Shaping a nanobody against LYR motif-containing protein 9

The target, LYR motif-containing protein 9: MAPLRGAELVQTPLQLYRYLLRCCRQLPTKGIQEHYKHAVRQSFQVHSDEDNPERIQQIIRRAIEDADWIMNKYKKQN

The starting nanobody: QVQLVESGGGLVQAGDSLRLACAASGITVSSYTMGWFRQAPGKEREYIARISRSGGSTYYADSVKGRYTISRDNAKNTAYLQMNSLKPEDTANYYCAASRLEWFAVLEDDWDYWGQGTQVTVSS

Modelled complex:
């Protein structure tokens, strides 16, 4: 399950980066947003040289799963 | 139920090395991001090291970078923290933690399971 619309459209690292930053902006405080923005940047630096298409898609799926879990942690609703 | 049990702490002298182990039960270490935290008396808990569940990514705090190495042995279902060139300021209670998250275990409440801690004391 995706925390924001368009997760199913994320196919490239740049699209993932933009998607994750959109997720960060939904977090409840600026302090929390900045902690996760740092994590997003570090993760992209670590994986910046990956060129295997299957591994890139696995990375994208796992990042979206992580984002979903974190976003749901800060939601209490319904 | 999940348990993380740290071992390997003790009293050592500055310059010595120690290897901490975190034996897990109830989870498979290879399926979790494993991390180490420490807390010195009177201070906030410090996040010091992480190895991602895929094994492709590690993190070290600047205070320990170059001196500490996190690793894991999936066959023994155990994570390790090798600590070299220990200093008195490394004195702390050391905690192992595990998270389902691959990338974004950043804040303390991103970690699902915690050990009880093992004390490391470094004398000058």
């Amino acid at each position: 399950m995706a925390p924001l619309r368009g997760a199913e459209l994320v196919q490239t690292p740049l699209q993932l980066y933009r998607y994750l930053l959109r997720c960060c902006r939904q977090l409840p405080t600026k302090g929390i947003q900045e902690h996760y923005k740092h994590a997003v940047r570090q993760s992209f630096q670590v994986h910046s040289d990956e060129d295997n298409p299957e591994r890139i898609q696995q990375i994208i799926r796992r990042a979206i799963e992580d984002a979903d879990w974190i976003m749901n942690k800060y939601k209490k609703q319904n | 139920q999940v348990q993380l049990v740290e071992s390997g702490g003790g009293l050592v002298q500055a310059g010595d090395s120690l290897r901490l182990a975190c034996a897990a039960s109830g989870i498979t270490v290879s399926s979790y991001t494993m991390g180490w935290f420490r807390q010195a008396p009177g201070k906030e808990r410090e996040y010091i090291a992480r190895i991602s569940r895929s094994g492709g990514s590690t993190y070290y705090a600047d205070s320990v970078k170059g001196r500490y190495t996190i690793s894991r042995d999936n066959a023994k279902n155990t994570a390790y923290l090798q600590m070299n060139s220990l200093k008195p300021e490394d004195t702390a209670n050391y905690y192992c933690a595990a998270s389902r998250l691959e990338w974004f275990a950043v804040l303390e409440d991103d970690w699902d399971y915690w050990g009880q801690g093992t004390q490391v004391t470094v004398s000058s």

The site lies on the target's helices, where nonpolar residues such as Leu20, Val40, Ala63 and Ile70 mix with charged Arg62, Asp66 and Lys73. The starting binder meets it mainly through its CDR3 loop. Numbering runs sequentially along each chain and follows no antibody scheme.

Each mutant carries swaps in the binder and is compared with the incumbent, the best design so far. All structures and binding effects are computed estimates, untested by experiment.

1. What happens with S52R in CDR2, plus F104Y and W111Y in CDR3? The mutant is predicted to bind far more tightly and becomes the incumbent, carrying all three swaps forward. Tyr104 keeps phenylalanine's contacts with target Leu20, Tyr36, Ala39, Val40 and Ala63, but loses Asp66 and Ile70. Arg52 now grazes target His47, while position 111 still has no stable partner. Binder Tyr59 gains packing against target Gln42 and Val46 and a hydrogen bond to His47, though binder Asp109 loses its salt bridge to target Lys73. The added CDR2 contacts may explain the gain, but no single swap can claim it.

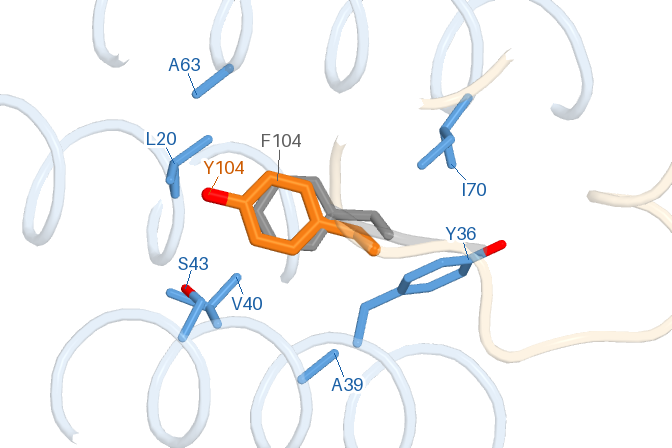
F104Y is shown with the old side chain gray, the new one orange, and target residues, including Leu20, Tyr36 and Val40, blue. Throughout, dashed lines are the polar contacts of just the one model drawn; some don't hold up in repeat predictions, and the text doesn't count them.

2. How about R50E in CDR2, with Y104K and L107G in CDR3? Predicted binding is far weaker, and no reliable pose emerges. Lysine would bring a charge into the largely nonpolar pocket around binder Tyr104, and glycine removes the leucine resting on target Ile32, His35 and Tyr36. Either could be costly, as could reversing the charge of binder Arg50, which only brushes target Gln42.

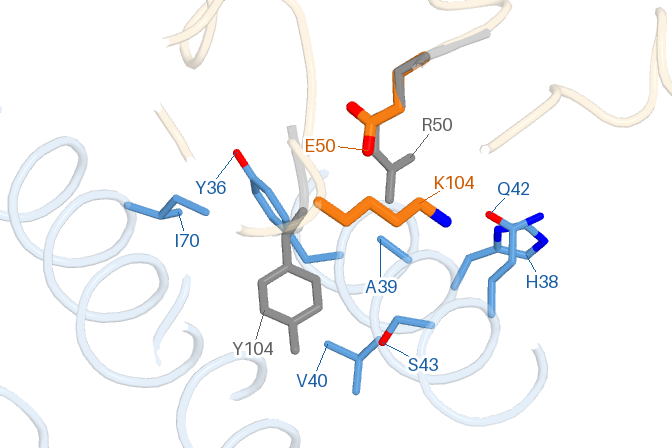
Y104K and R50E are overlaid on the incumbent's pose beside target Tyr36, Val40 and Gln42.

3. What do Y59H, V106A and L107T do together? This mutant is expected to bind far more weakly and cannot be placed with confidence. In the incumbent, Val106 and Leu107 both cover target His35 and Tyr36, while Tyr59 hydrogen-bonds to target His47. Smaller or more polar side chains plausibly loosen both patches.

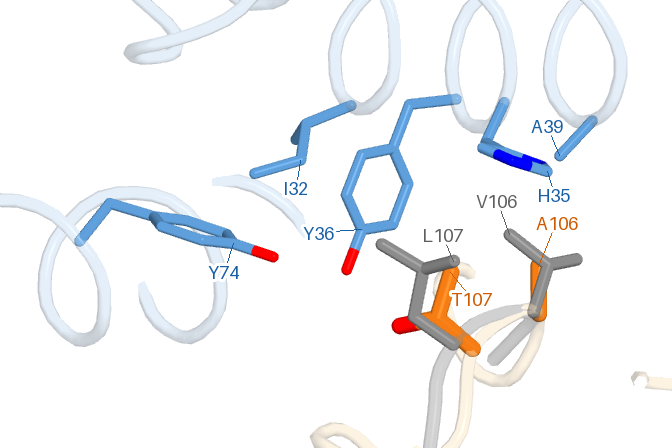
L107T and V106A are laid onto the incumbent's pose near target Ile32, His35 and Tyr36.

4. Where do R52S, Y104F and D109G lead? They lead to far weaker predicted binding. Phe104 regains target Asp66 and Ile70, but Ser52 has no lasting contact, and Gly109 holds target Lys73 only through a backbone hydrogen bond. Binder Tyr59 also releases target Val46 and His47. Losses around the pocket may outweigh the contacts recovered inside it.

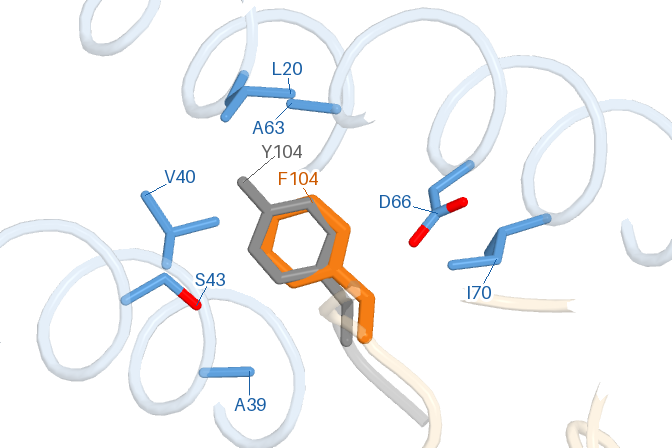
Y104F appears among target Leu20, Val40, Asp66 and Ile70.

5. What if CDR3 takes L101I, V106W and L107Y? The mutant is predicted to bind far more weakly, with no dependable pose. Isoleucine moves the branch point of a side chain lying against target Asp66, Trp69 and Ile70. The two new aromatics may be too bulky for the surface around target His35 and Tyr36.

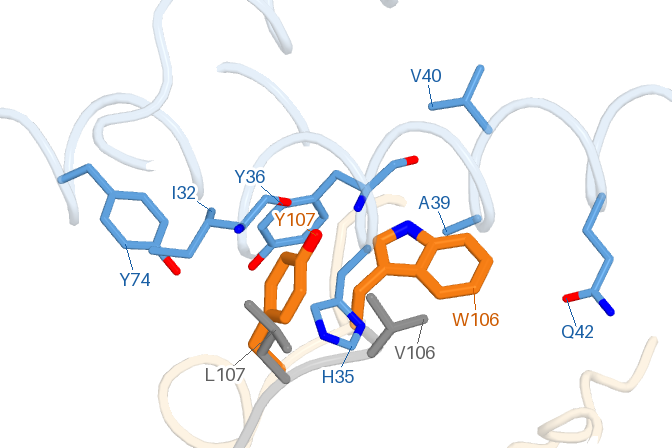
V106W and L107Y are superimposed on the incumbent's pose by target His35, Tyr36 and Ala39.

6. How does a mutant with Y59H, Y104L and L107F fare? Its modeled binding is far weaker and its placement uncertain. Leucine is nonpolar but lacks the broad ring that binder Tyr104 sets against target Tyr36 and Val40, so shape may matter as well as oiliness. The other swaps could disturb contacts with target His47 and His35.

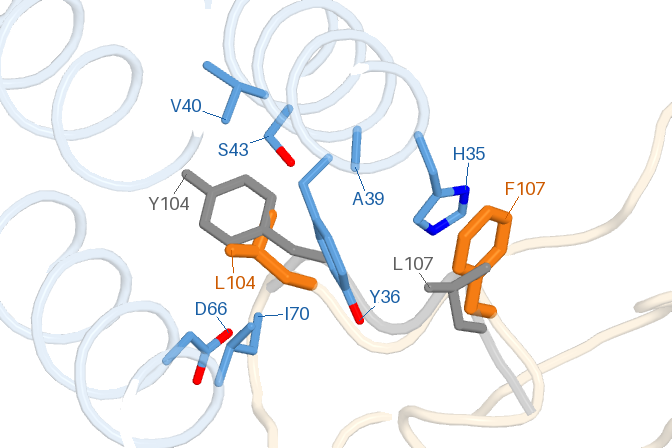
Y104L and L107F are drawn with target His35, Tyr36, Val40 and Ile70.

7. What would you expect from R52S, L101S and W103F? The prediction is far weaker binding, without a trustworthy pose. Binder Trp103 normally spans target Ser43, His47, Ile59, Arg62 and Ala63, and phenylalanine offers less surface. The serines remove most of the side chains that meet target His47 from position 52 and target Trp69 and Ile70 from position 101.

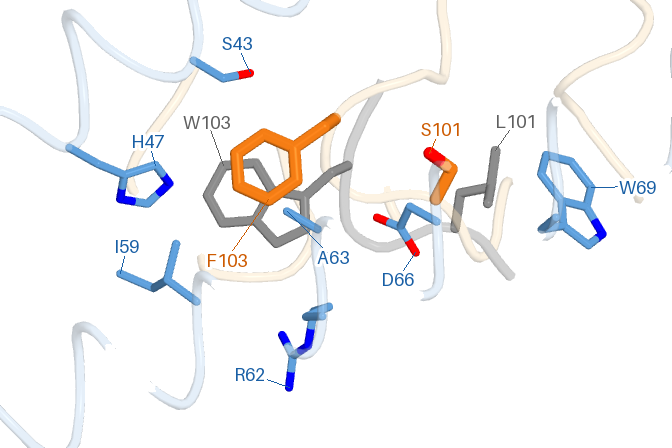
W103F and L101S appear beside target His47, Ile59, Asp66 and Trp69.

8. And if R52S and W103F come with D109G instead? This mutant is predicted to bind more weakly than the incumbent, though the drop is smaller. Phe103 loses target Arg62 but reaches Leu16, Leu20 and Phe44, while Ser52 and Gly109 make no stable contact. Since this mutant and the previous one share two swaps, the comparison suggests that L101S costs more than D109G.

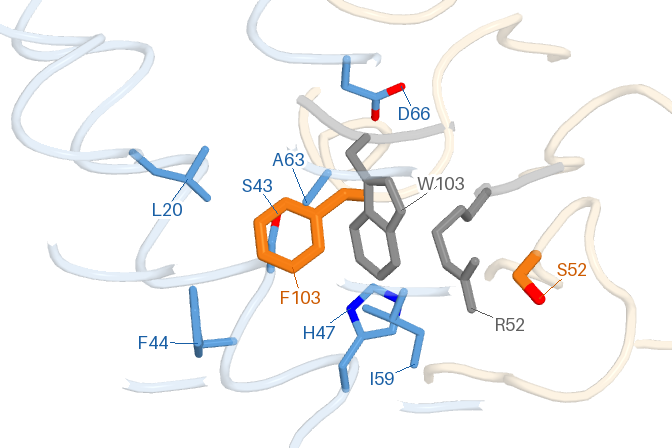
W103F and R52S are shown with target Leu20, Phe44 and His47.

9. What comes of Y104N, L107Y and D109F? Binding is computed to be far weaker, and the pose is unresolved. Small, polar asparagine probably fills the pocket at target Leu20 and Val40 poorly. The other swaps add bulk beside target His35 and remove a negative charge near target Lys73.

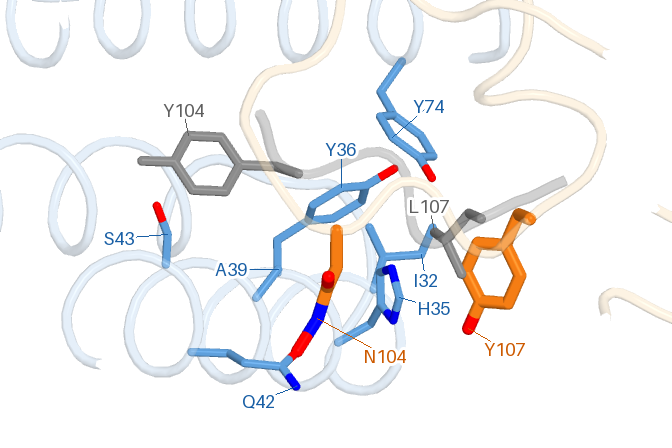
Y104N and L107Y are pictured near target Ile32, His35, Tyr36 and Ala39.

10. How do the aromatic swaps W103F, Y104F and L107Y play out? Together they give far weaker predicted binding, in a shifted pose. Phe103 reaches target Leu16 and Phe44, Phe104 leaves target Tyr36 and Ala63, and Tyr107 trades target Ile32 and Tyr36 for His38, Ala39 and Gln42. Binder Tyr59 loses target Gln42 and His47. The new contacts apparently cannot replace the old arrangement.

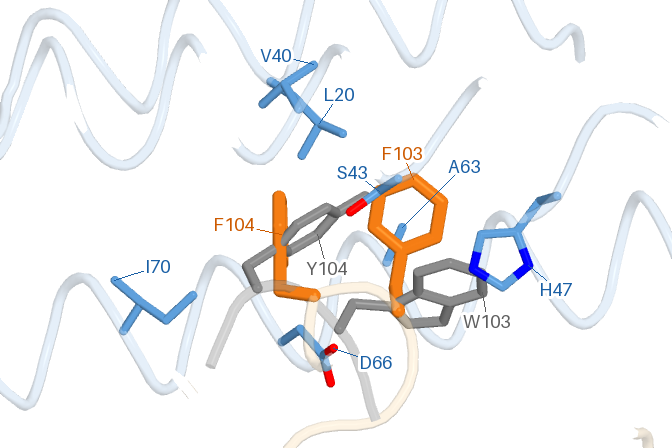
W103F and Y104F sit among target Leu20, His47, Ala63 and Asp66.

11. What about S57A in CDR2, alongside Y104N and D110E? The mutant is expected to bind far more weakly and finds no convincing pose. Ser57 only skims target Val46 and His47, so suspicion falls more on the other swaps. Position 104 again loses its ring, and the longer glutamate may upset binder Asp110's hydrogen bond to target Tyr36 and salt bridge to Lys73.

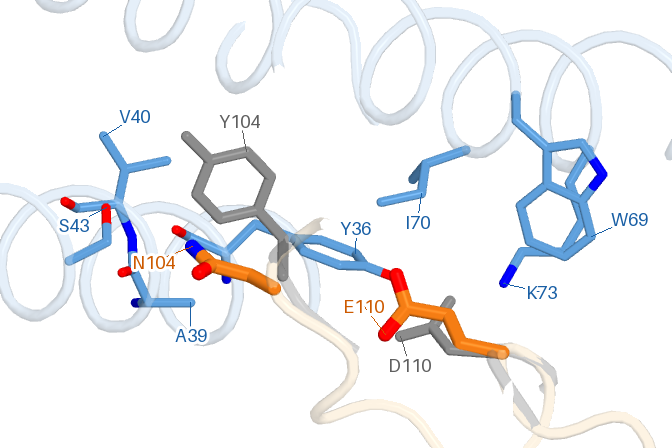
Y104N and D110E are overlaid on the incumbent's pose with target Tyr36, Ile70 and Lys73.

12. What follows from R53K, L101Q and D110Y? Far weaker binding is predicted, and the new contacts cannot be trusted. Lysine keeps a positive CDR2 charge near target Arg62, glutamine makes the partner of target Trp69 and Ile70 polar, and tyrosine cannot form a salt bridge with target Lys73. The last two seem the likelier liabilities.

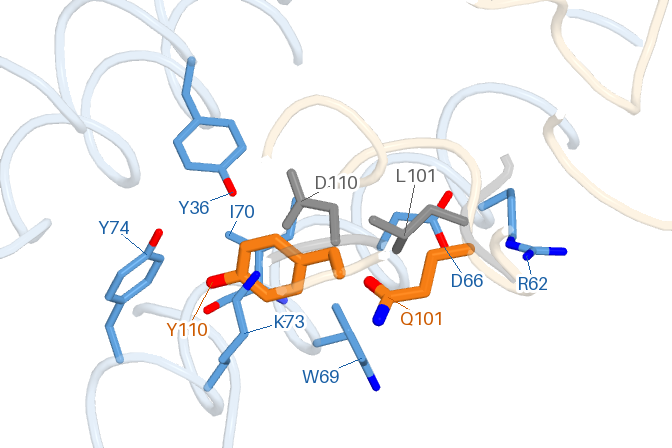
D110Y and L101Q are laid onto the incumbent's pose beside target Tyr36, Trp69 and Lys73.

13. How does the binder respond to R53Q, R100I and D109E? It is predicted to bind more weakly. Gln53 removes the like charge near target Arg62, and Glu109 preserves aspartate's contacts with target Lys73. Ile100 keeps the backbone hydrogen bond to target Arg62 but no longer rests on Trp69, a loss that may outweigh any electrostatic relief.

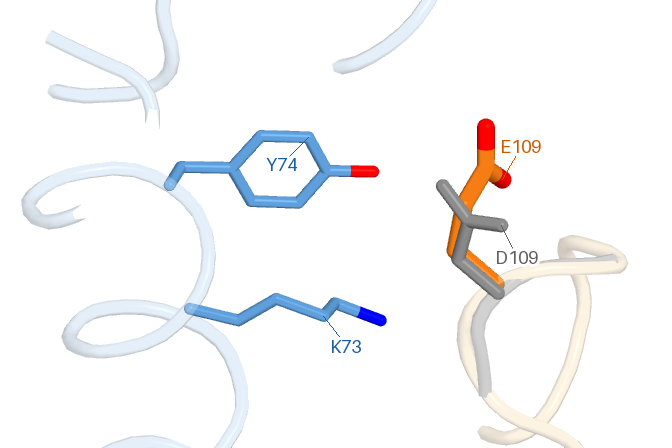
D109E is shown next to target Lys73 and Tyr74.

14. What is the effect of R53S, R100H and Y104W? The mutant is predicted to bind more tightly and becomes the incumbent with all three swaps. Trp104 keeps tyrosine's contacts, adds target Ser43, Asp66, Ala67 and Ile70, and hydrogen-bonds to the backbone of Ala63. Ser53 removes the positive charge near target Arg62, while His100 retains both Arg62 and Trp69 on the target. In the binder's framework, Asp62 gains a hydrogen bond to target His38. A fuller pocket and less repulsion are both plausible causes, and this mutant cannot separate them.

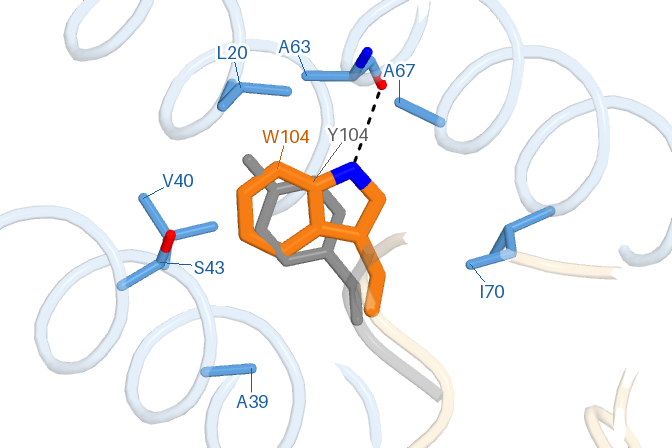
Y104W appears among target Leu20, Val40, Ala63, Ala67 and Ile70.

15. Where do R50I, R52E and L101A take this incumbent? Modeled binding becomes far weaker, with no well-defined pose. Alanine cannot match leucine's reach across target Asp66, Trp69 and Ile70. The two arginines touch the target only lightly, but replacing them changes CDR2's charge sharply, which may also contribute.

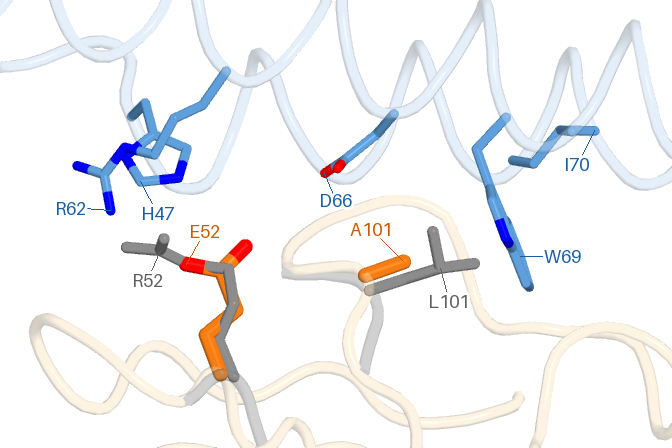
L101A and R52E are drawn with target His47, Asp66, Trp69 and Ile70.

16. What do R52Y, Y59T and W104Y bring? The result is far weaker predicted binding. Tyr52 gains a hydrogen bond to target Ser43 and packing on Val46, but Thr59 keeps only target Gln42. Tyr104 gives up target Leu20, Ala39, Ser43 and Ala63, including the backbone hydrogen bond. The gains at position 52 seem too small to offset shrinking two well-packed side chains.

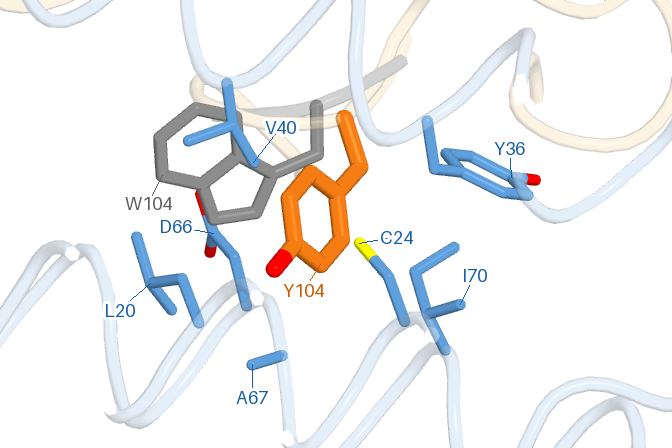
W104Y is pictured with target Leu20, Tyr36, Val40 and Ile70.

17. How do R50H, L107T and D109W turn out? This mutant is predicted to bind far more weakly, and its pose moves. Position 50's faint contacts shift from target Ala39 and Gln42 to Val46 and His47. Thr107 hydrogen-bonds to target His35 but loses Ile32 and Tyr36, while Trp109 leaves target Lys73 for His35. Binder Tyr59 also loses its bond to target His47, suggesting that the disruption spreads across the interface.

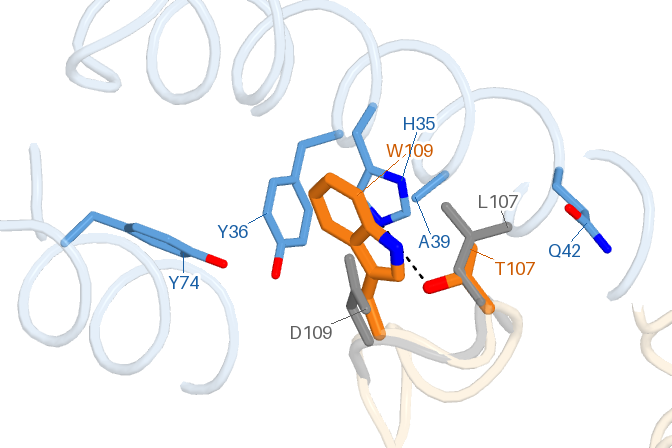
L107T and D109W appear near target His35, Tyr36 and Ala39, with the old binder laid onto the new pose.

The best design overall is mutant 14, which differs from the start by S52R, R53S, R100H, F104W and W111Y. It is predicted to bind far more tightly than the starting nanobody, and its interface is modeled with confidence.

Its sequence: QVQLVESGGGLVQAGDSLRLACAASGITVSSYTMGWFRQAPGKEREYIARIRSSGGSTYYADSVKGRYTISRDNAKNTAYLQMNSLKPEDTANYYCAASHLEWWAVLEDDYDYWGQGTQVTVSS

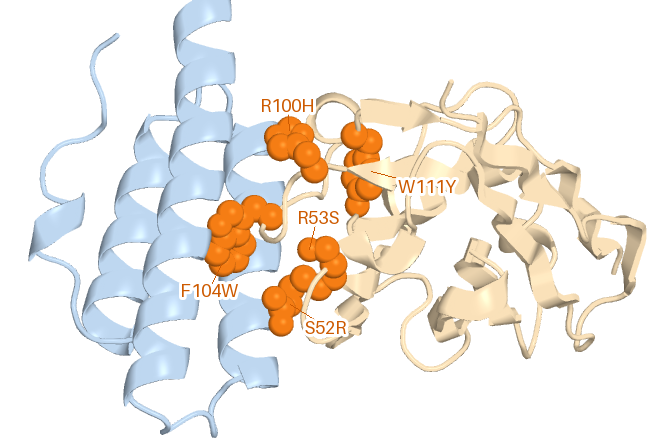
The whole final complex shows the target in pale blue and the binder in pale orange, with side chains that differ from the start as orange spheres.

So what does this target want? The predictions favor a nonpolar CDR3 core. It has tryptophan at binder position 104, filling the pocket and bonding to the backbone of target Ala63, another tryptophan at 103, and leucine at 101 against target Trp69 and Ile70. Medium-sized aliphatic residues, binder Val106 and Leu107, cover target His35 and Tyr36.

Around that core, the favored design has Tyr59 bonded to target His47, aspartates at 109 and 110 beside target Lys73, Glu102 paired with target Arg62, and a side chain at 100 that reaches target Trp69. It also keeps Arg52 and has no positive charge at 53. The predictions discourage small or charged residues at 104, small or polar ones at 101, and either shrinking or enlarging 106 and 107. Because every swap comes in company, these preferences are inferences from combinations.